User: The target is Replication factor A protein 3 from Wallemia, with this sequence: MDVSTIYVNSSNLNNFIGTTVRLVGKVLKVNENVAMLESTDGGQISVTMNRESDYGHSKFVEIIGKVQSEFAVQEYTSIPLGDELDLGAIDRVIQVMLKHRDIF
The starting antibody Fv is: VH: EVQLVESGAEVKKPGSSVKVSCKASGGNFRNYVISWVRQAPGQGLEWMGRIIPAYDGTRYAQKFQGRVTITADESTSTAYMELSSLRSEDTAVYYCARFETDLLSDNYGYWGQGTTVTVSS VL: QSALTQPASVSGSLGQSVTISCTGTSSNIGGGLAVSWYQQHPGKAPNLMIYDTIRSSGVSNRFSGSKSGNTASLTISGLQAEDEADYYCSSYDNSGNLVFGGGTKLTVL

Predicted structure:
């Protein structure tokens, strides 16, 4: 059985500590190797960036990483998503996927 | 500067309960993760559980499951830890500790001053 | 019986460097989860020194953290008298619990 990497939001991080997840967020600030993101549900997530990441100056990014805590993720890789994205619409999809995780 | 101020020392009898408060100032209380950690005399740190006020999310260490209740009151920015069915081995200093969701913040990783709870007959 | 193993004590002379180890398992440190380090002086609450490799605000750059496999290390360079304290490591585990090491007493000679 393939275990696919699931999408999460800030309010669900605590259920996935120690696992690899996907998340989408708006970059709020970056300092050294740490980025603060606004999650699709409006909550805040701190990302310890991969040493090679620069997000391409993109306002929105997808992060694949390991959940470190209720609010922190260690990045494995990132995908710049550009400057236009509807976080709310994405969050509604994420909530559906999480509700039906074992079926999908 | 963020401060976590705990309630005063308590002397309790075996079988009773204690409720320790932890009032936070500075930062945004909803963004906190409030952990409770105790330290018996001459011993190390022992995690009891935590609460995430934004989600009213609790998790308790298995050792304390059924005896500990952790709550938060956003209107007063105060977290509480209640430990029931006290025994002499529950004698310890009880700390609240918190992180904020912004790892770059000066407000992460602070601890309260500790509350001494003595359980004796 | 701490989930994370630390030496009971470590000593060093003024100006030397010391390293305090913290060994876990694949369910915590070995699973890539971040390690925090706390300093506790007698009679006082612990203070966060390092989250993984990020120093807490106001912490001297003499303190650094590293991690490899199941083991994290706190290195203190240029040892000073005020560094004498107890040091604890912590990590989340993959069940969402926070676990601590047993503590290491640092003595400055």
């Amino acid at each position: 059985m393939d275990v696919s990497t699931i999408y999460v939001n800030s309010s669900n991080l605590n259920n996935f500590i120690g696992t690899t997840v996907r998340l989408v967020g708006k970059v709020l600030k970056v300092n050294e190797n740490v980025a603060m993101l606004e999650s699709t549900d409006g909550g805040q997530i701190s990302v310890t960036m991969n040493r090679e990441s620069d997000y391409g100056h993109s306002k929105f990014v997808e992060i694949i990483g390991k959940v470190q805590s209720e609010f922190a993720v260690q990045e494995y890789t990132s995908i710049p998503l550009g400057d236009e994205l509807d976080l709310g619409a994405i969050d509604r999809v994420i909530q559906v996927m999480l509700k039906h995780r074992d079926i999908f | 500067e963020v401060q976590l101020v705990e309630s005063g020392a308590e002397v309790k009898k075996p079988g009773s309960s204690v409720k320790v408060s932890c009032k936070a100032s500075g930062g945004n209380f909803r963004n906190y993760v409030i952990s409770w950690v105790r330290q018996a005399p001459g011993q190390g740190l022992e995690w009891m559980g935590r609460i995430i006020p934004a989600y009213d999310g609790t998790r308790y260490a298995q050792k304390f499951q059924g005896r500990v209740t952790i709550t938060a009151d956003e209107s007063t920015s105060t977290a509480y830890m209640e430990l029931s069915s006290l025994r002499s081995e529950d004698t310890a200093v009880y700390y609240c500790a918190r992180f904020e969701t912004d790892l770059l913040s000066d407000n992460y990783g602070y601890w309260g001053q500790g509350t001494t709870v003595t359980v004796s007959s | 019986q701490s989930a994370l193993t630390q030496p009971a004590s470590v000593s060093g002379s003024l100006g030397q460097s010391v390293t305090i180890s913290c060994t876990g398992t694949s369910s915590n440190i070995g699973g890539g989860l971040a390690v925090s380090w706390y300093q506790q002086h007698p009679g006082k609450a612990p203070n966060l020194m390092i989250y993984d490799t990020i120093r807490s605000s106001g912490v001297s750059n003499r303190f650094s953290g590293s991690k490899s496999g199941n083991t994290a290390s706190l290195t203190i360079s240029g040892l000073q008298a005020e560094d004498e304290a107890d040091y604890y490591c912590s990590s989340y585990d993959n069940s969402g619990n926070l676990v601590f090491g047993g503590g290491t007493k640092l003595t400055v000679l």
Where does it sit on the target?

Expert: The structures and binding effects here, however plausible, are predictions rather than measurements. HC and LC mark the antibody's heavy and light chains, each numbered sequentially.

The site centres on a target loop, Gln68 to Phe71. Target Glu70 forms a salt bridge with HC Arg50 and a hydrogen bond with LC Tyr92. CDR-H3 covers target Phe71 and nearby strands, while CDR-L1 makes backbone hydrogen bonds to target Lys66 and Gln68. Each round is compared with the parent, the best design so far.

User: What verdict would you give HC Leu104Val for binding the target?

Expert: Neutral; predicted binding is flat. This CDR-H3 leucine rests against target Asn31 and Val34. Valine keeps both, adding contacts with target Lys29, Ala35 and Met36 and a backbone hydrogen bond to Asn31. These bring no clear benefit, so leucine stays.

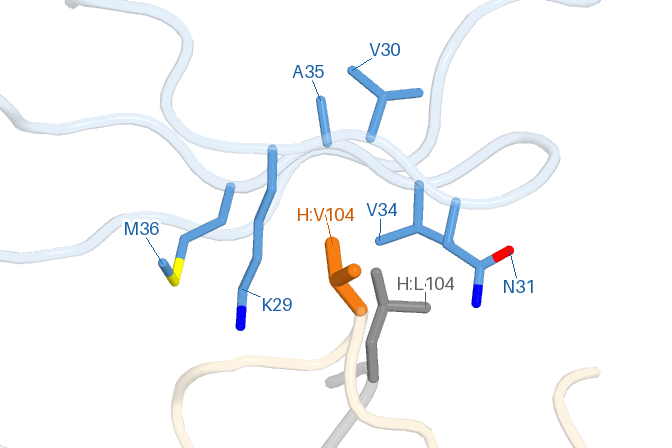
HC Leu104Val near target Asn31 and Val34, with the old side chain gray, the new one orange and target residues blue. Dashes in these pictures mark polar contacts in a single prediction; some don't hold up in repeat predictions, and the text doesn't count them.

User: If you tried LC Gly32Glu, what outcome would you anticipate?

Expert: Essentially no change in predicted binding. This CDR-L1 position keeps its backbone hydrogen bond to target Gln68 and adds a hydrogen bond to target Tyr76. LC Tyr51 gains contacts too, but LC Ala34 trades its backbone bond to Gln68 for packing. The effects may cancel, and the parent stands.

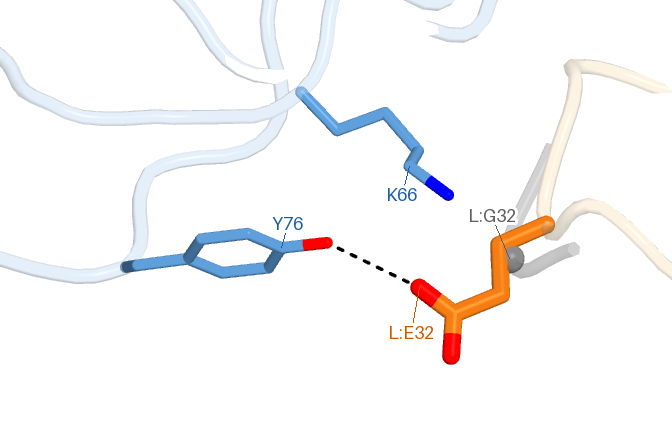
LC Gly32Glu with target Lys66 and Tyr76.

User: Is binding worse or better with LC Ala34Phe?

Expert: Better, by prediction. Alanine in this CDR-L1 position offers a backbone hydrogen bond to target Gln68. Phenylalanine keeps it and also lies against target Thr48, Gln68 and Gln74. Covering more surface may help in this parent, and the replacement is carried forward.

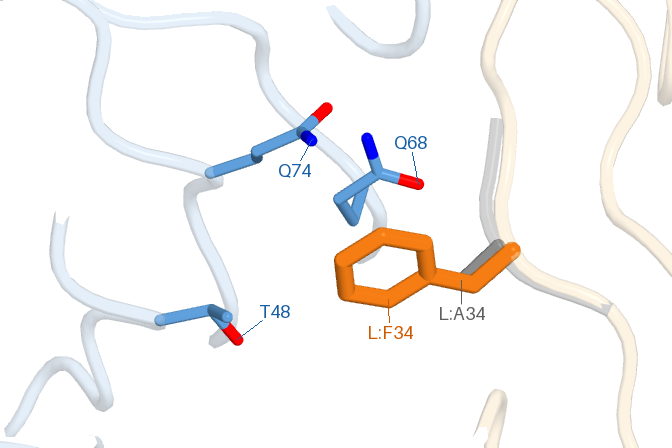
LC Ala34Phe with target Thr48, Gln68 and Gln74.

User: Predict the outcome of LC Phe34Pro on complex formation.

Expert: It is predicted to be strongly disfavoured, and no reliable pose emerges. Proline removes the aromatic packing, constrains the backbone and lacks an amide hydrogen, so it may disrupt the bond to target Gln68.

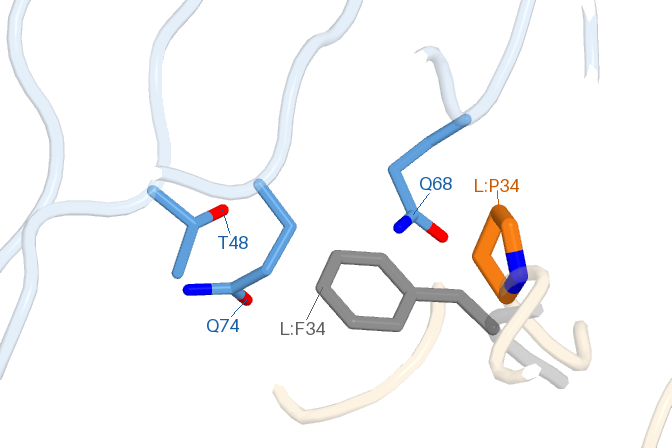
LC Phe34Pro with target Thr48, Gln68 and Gln74.

User: What is your verdict on HC Thr101Val?

Expert: Favourable; predicted binding goes up. This CDR-H3 threonine hydrogen-bonds to target Gln44 and packs against Gln44 and Phe71. Valine gives up that bond, keeps the packing and a backbone bond to target Ser46, and adds target Met36. A methyl in place of the hydroxyl probably suits these largely nonpolar neighbours without adding much bulk. This becomes the parent.

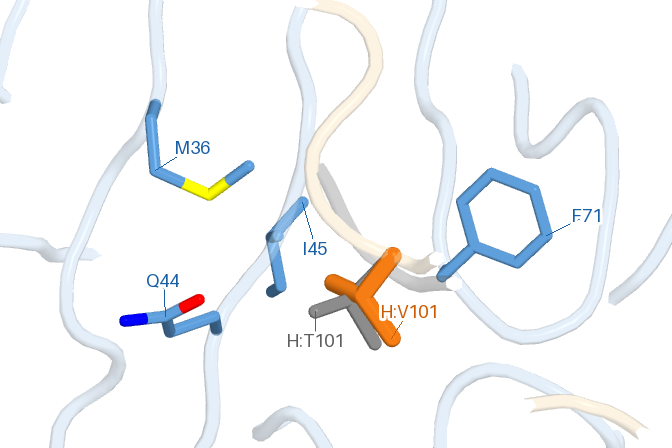
HC Thr101Val with target Met36, Gln44, Ile45 and Phe71.

User: What would you anticipate from HC Val101Leu?

Expert: A steep decline in predicted binding, with no dependable pose. Leucine is also hydrophobic, but it is longer and branches farther out, so it may not fit valine's space between target Met36, Gln44 and Phe71.

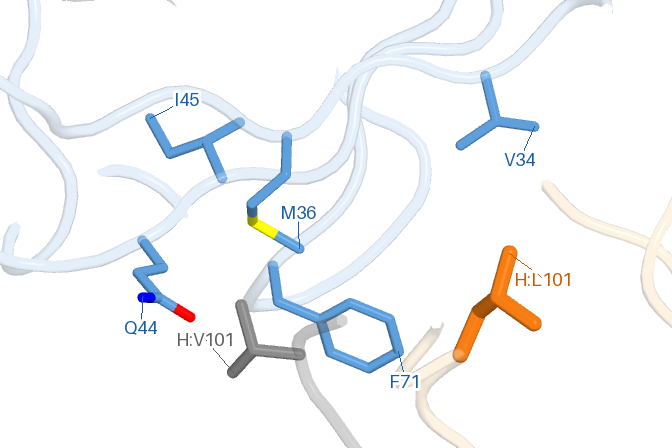
HC Val101Leu laid onto the parent's pose, with target Met36, Gln44 and Phe71.

User: Is binding worse or better with HC Val101Asp, LC Phe34Tyr and LC Ser56Ala together?

Expert: Much worse, as modelled. HC Asp101 only grazes target Ser46 and Phe71, losing valine's packing and backbone bond. LC Tyr34 retains target Gln68 and Gln74 but loses Thr48, while LC position 56, in CDR-L2, has no stable contact either way. Charge in a nonpolar spot is a plausible cause, though this round cannot separate the replacements.

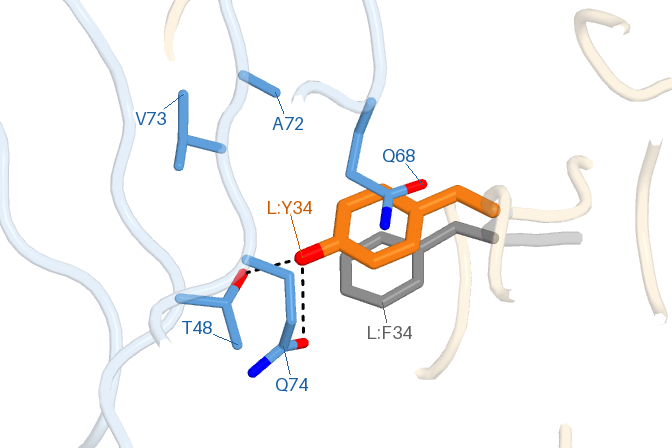
LC Phe34Tyr with target Thr48, Gln68 and Gln74.

User: Predict how LC Asp93Ser affects complex formation.

Expert: It is predicted to be heavily disfavoured. The CDR-L3 aspartate only brushes target Ile17, and the variant cannot be placed with confidence. So faint a contact does not explain the loss.

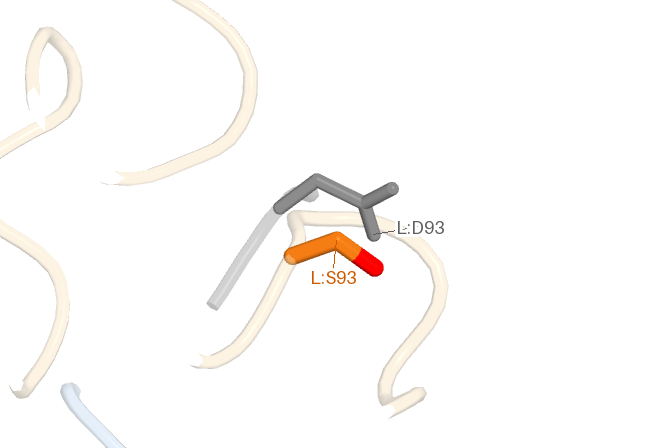
LC Asp93Ser, with no target residue near enough to draw.

User: What verdict would you give HC Val101Asp, HC Asp102Ser and LC Asn94Ser combined?

Expert: Unfavourable; predicted binding drops sharply, leaving no trustworthy pose. The replacements put a charge where valine packed, remove the carboxylate that pairs HC Asp102 with target Lys29, and alter a CDR-L3 residue that skims target Ile17. Their separate effects are unknown.

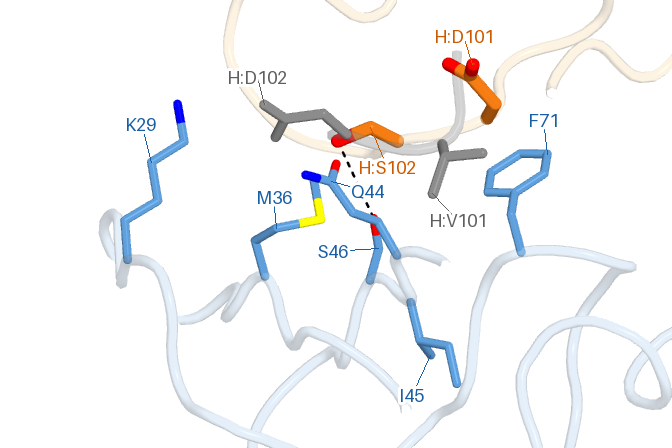
HC Val101Asp and HC Asp102Ser with target Lys29, Met36, Gln44 and Phe71.

User: If you tried HC Val101Ile, what would you expect?

Expert: A large predicted decline. Isoleucine makes only glancing contact with target Met36 and Phe71, losing the packing on Gln44 and the backbone bond to Ser46, although HC Glu100 now meets Phe71. Together with leucine's result, this suggests that even one extra carbon is too much here.

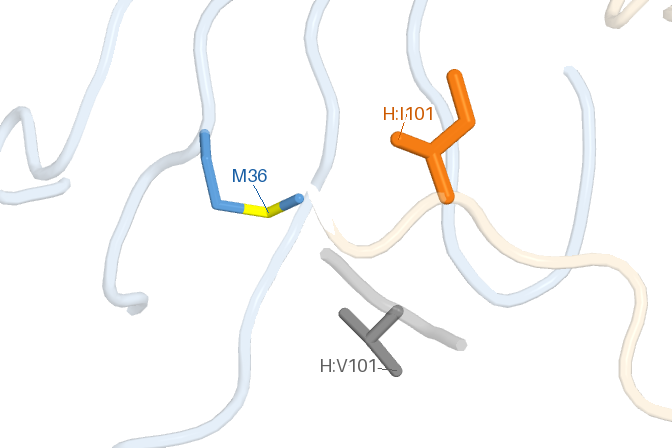
HC Val101Ile with target Met36, the parent laid onto the new pose.

User: Is binding worse or better with LC Gly96Asn?

Expert: Far worse, by prediction. This CDR-L3 glycine scarcely reaches target Ile17, and the variant has no reliable pose. Contacts leave the loss unexplained, though the loop may need a backbone shape that glycine adopts more easily.

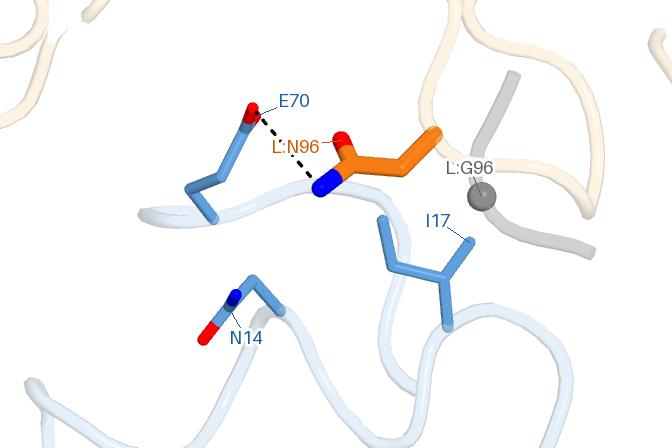
LC Gly96Asn with target Asn14, Ile17 and Glu70.

User: Predict the outcome of HC Glu100Tyr on complex formation.

Expert: It is predicted to be strongly disfavoured. Tyrosine packs against target Phe71, which glutamate hardly touches, so the contacts do not account for the result. Glutamate might instead support the shape of CDR-H3.

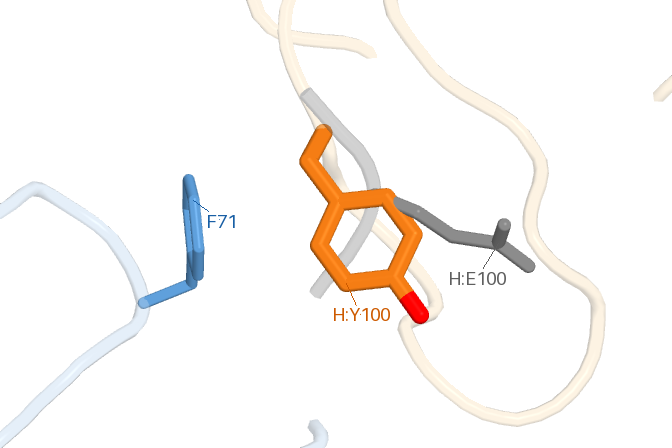
HC Glu100Tyr with target Phe71.

User: What is your verdict on HC Gly57Asn, HC Leu103Pro and LC Asn94Thr together?

Expert: Favourable; predicted binding goes up greatly. HC Leu103 contacts target Ser46 and Phe71, with a backbone bond to Ser46; proline exchanges these for packing against target Val34. HC Asn57, in CDR-H2, newly brushes target Asn14, and LC Thr94 grazes target Gly18 as well as Ile17. Elsewhere, HC Tyr55 gains packing with target Ser10, and HC Leu104 loses it with target Lys29.

Proline may stiffen CDR-H3 in a useful shape, but no single replacement can take the credit. All three enter the parent.

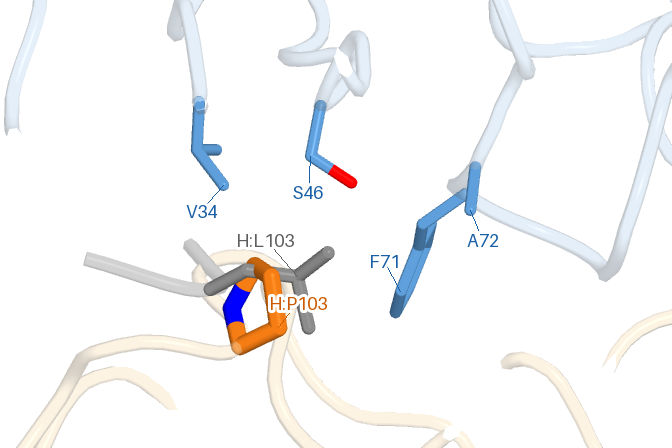
HC Leu103Pro with target Val34, Ser46 and Phe71.

User: What outcome would you anticipate for HC Arg50Gln?

Expert: A sharp decline in predicted binding. The CDR-H2 arginine packs against target Glu70 and forms a salt bridge, whereas neutral glutamine offers only a hydrogen bond. HC Ile52 and HC Val101 also lose contact with target Phe71, while HC Phe99 gains it. The charge pair probably helps seat the surrounding loops.

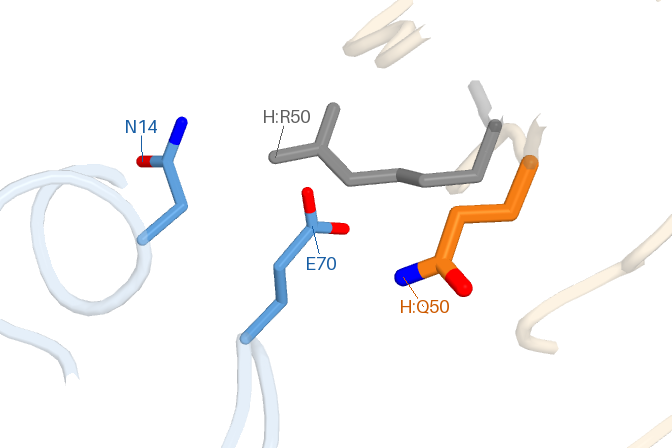
HC Arg50Gln with target Asn14 and Glu70.

User: Is binding worse or better with LC Tyr92Leu?

Expert: Much worse, as computed, with no convincing pose. The CDR-L3 tyrosine lies against target Ile17, Ser69 and Glu70 and hydrogen-bonds to Glu70. Leucine has neither the ring nor the hydroxyl, and either loss could matter.

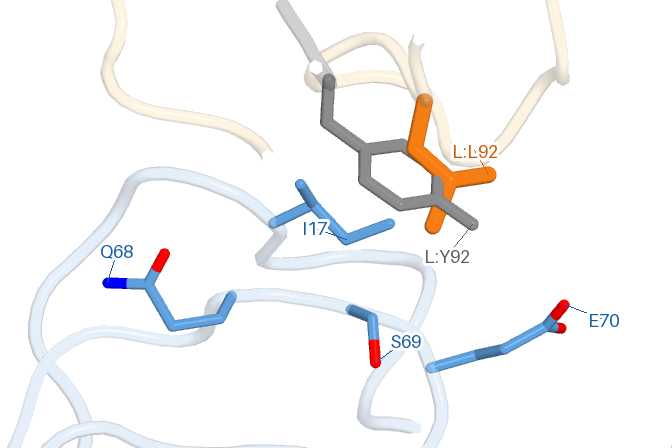
LC Tyr92Leu with target Ile17, Ser69 and Glu70.

User: Predict what LC Phe34Asp does to complex formation.

Expert: It is predicted to leave it about the same, so phenylalanine stays. Aspartate loses target Thr48 and Gln74 but keeps both the packing and the backbone bond with Gln68. Alanine in the starting design has only the bond, so engaging Gln68 in both ways may matter more than an aromatic ring, although the parents differ.

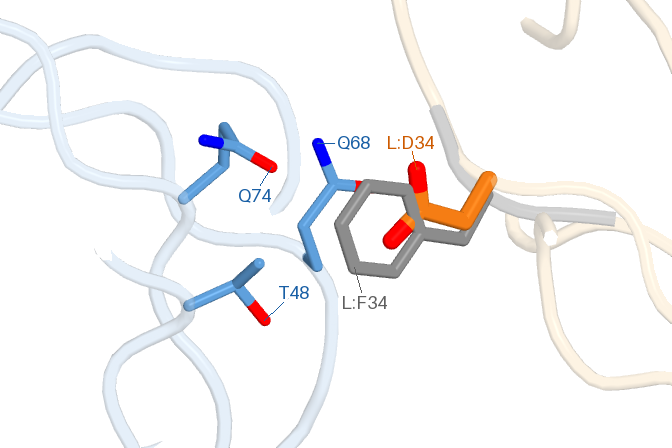
LC Phe34Asp with target Thr48, Gln68 and Gln74.

User: What verdict would you give HC Tyr55Arg, HC Val101Gly and HC Asp102Ile together?

Expert: Unfavourable; predicted binding falls steeply and the pose shifts. In CDR-H2, HC Arg55 keeps target Ser11 but loses tyrosine's hydrogen bond and packing with Ser10. HC Gly101 retains only a faint touch on target Phe71. HC Ile102 meets target Met36 and Gln44 but cannot form the salt bridge to Lys29. Any of these losses could contribute.

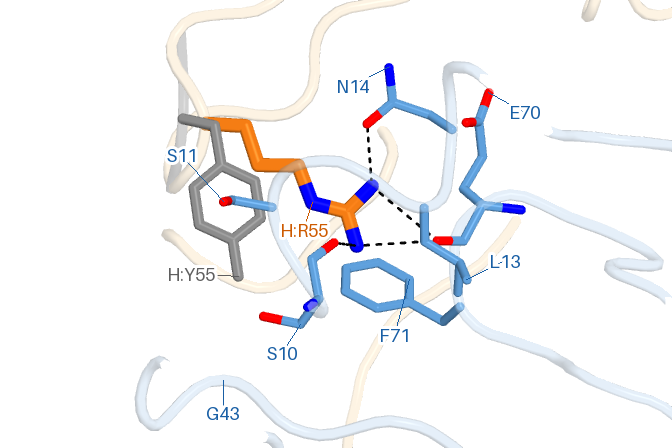
HC Tyr55Arg with target Ser10, Ser11 and Asn14.

User: Which design ranks best overall?

Expert: The one carrying HC Gly57Asn, HC Thr101Val, HC Leu103Pro, LC Ala34Phe and LC Asn94Thr. Its predicted binding is far better than the start's, and its interface is modelled with confidence. Its sequence is: VH: EVQLVESGAEVKKPGSSVKVSCKASGGNFRNYVISWVRQAPGQGLEWMGRIIPAYDNTRYAQKFQGRVTITADESTSTAYMELSSLRSEDTAVYYCARFEVDPLSDNYGYWGQGTTVTVSS VL: QSALTQPASVSGSLGQSVTISCTGTSSNIGGGLFVSWYQQHPGKAPNLMIYDTIRSSGVSNRFSGSKSGNTASLTISGLQAEDEADYYCSSYDTSGNLVFGGGTKLTVL

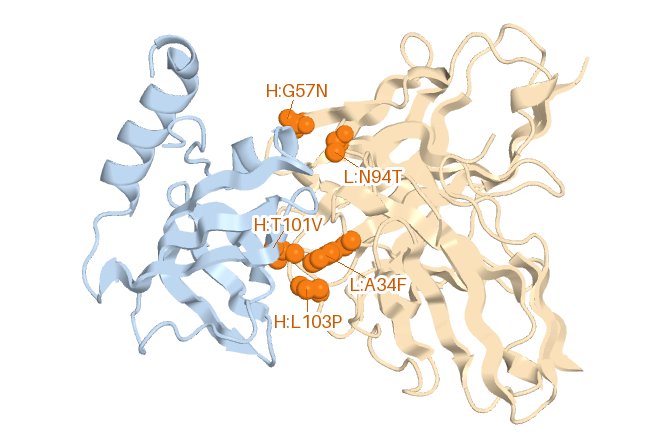
The whole final complex, with the target pale blue, the binder pale orange and side chains that differ from the start as orange spheres.

User: What does this target want from a binder?

Expert: The predictions favour surrounding target Glu70 with a positive charge, HC Arg50, and a hydrogen-bonding aromatic, LC Tyr92. They favour a small hydrophobic side chain, HC Val101, between target Met36, Gln44 and Phe71. At LC position 34, phenylalanine or aspartate serves, each packing against target Gln68 and keeping the backbone bond.

The best design also pairs HC Asp102 with target Lys29, HC Tyr55 with target Ser10 and HC Pro103 with target Val34, though no round isolates their contributions. HC position 104 accepts leucine or valine, and LC position 32 glycine or glutamate.

The predictions disfavour leucine, isoleucine and probably charge at HC position 101, as well as proline at LC position 34. They also favour keeping HC Glu100, LC Asp93 and LC Gly96, where the replacements tried are costly even though these residues hardly touch the target.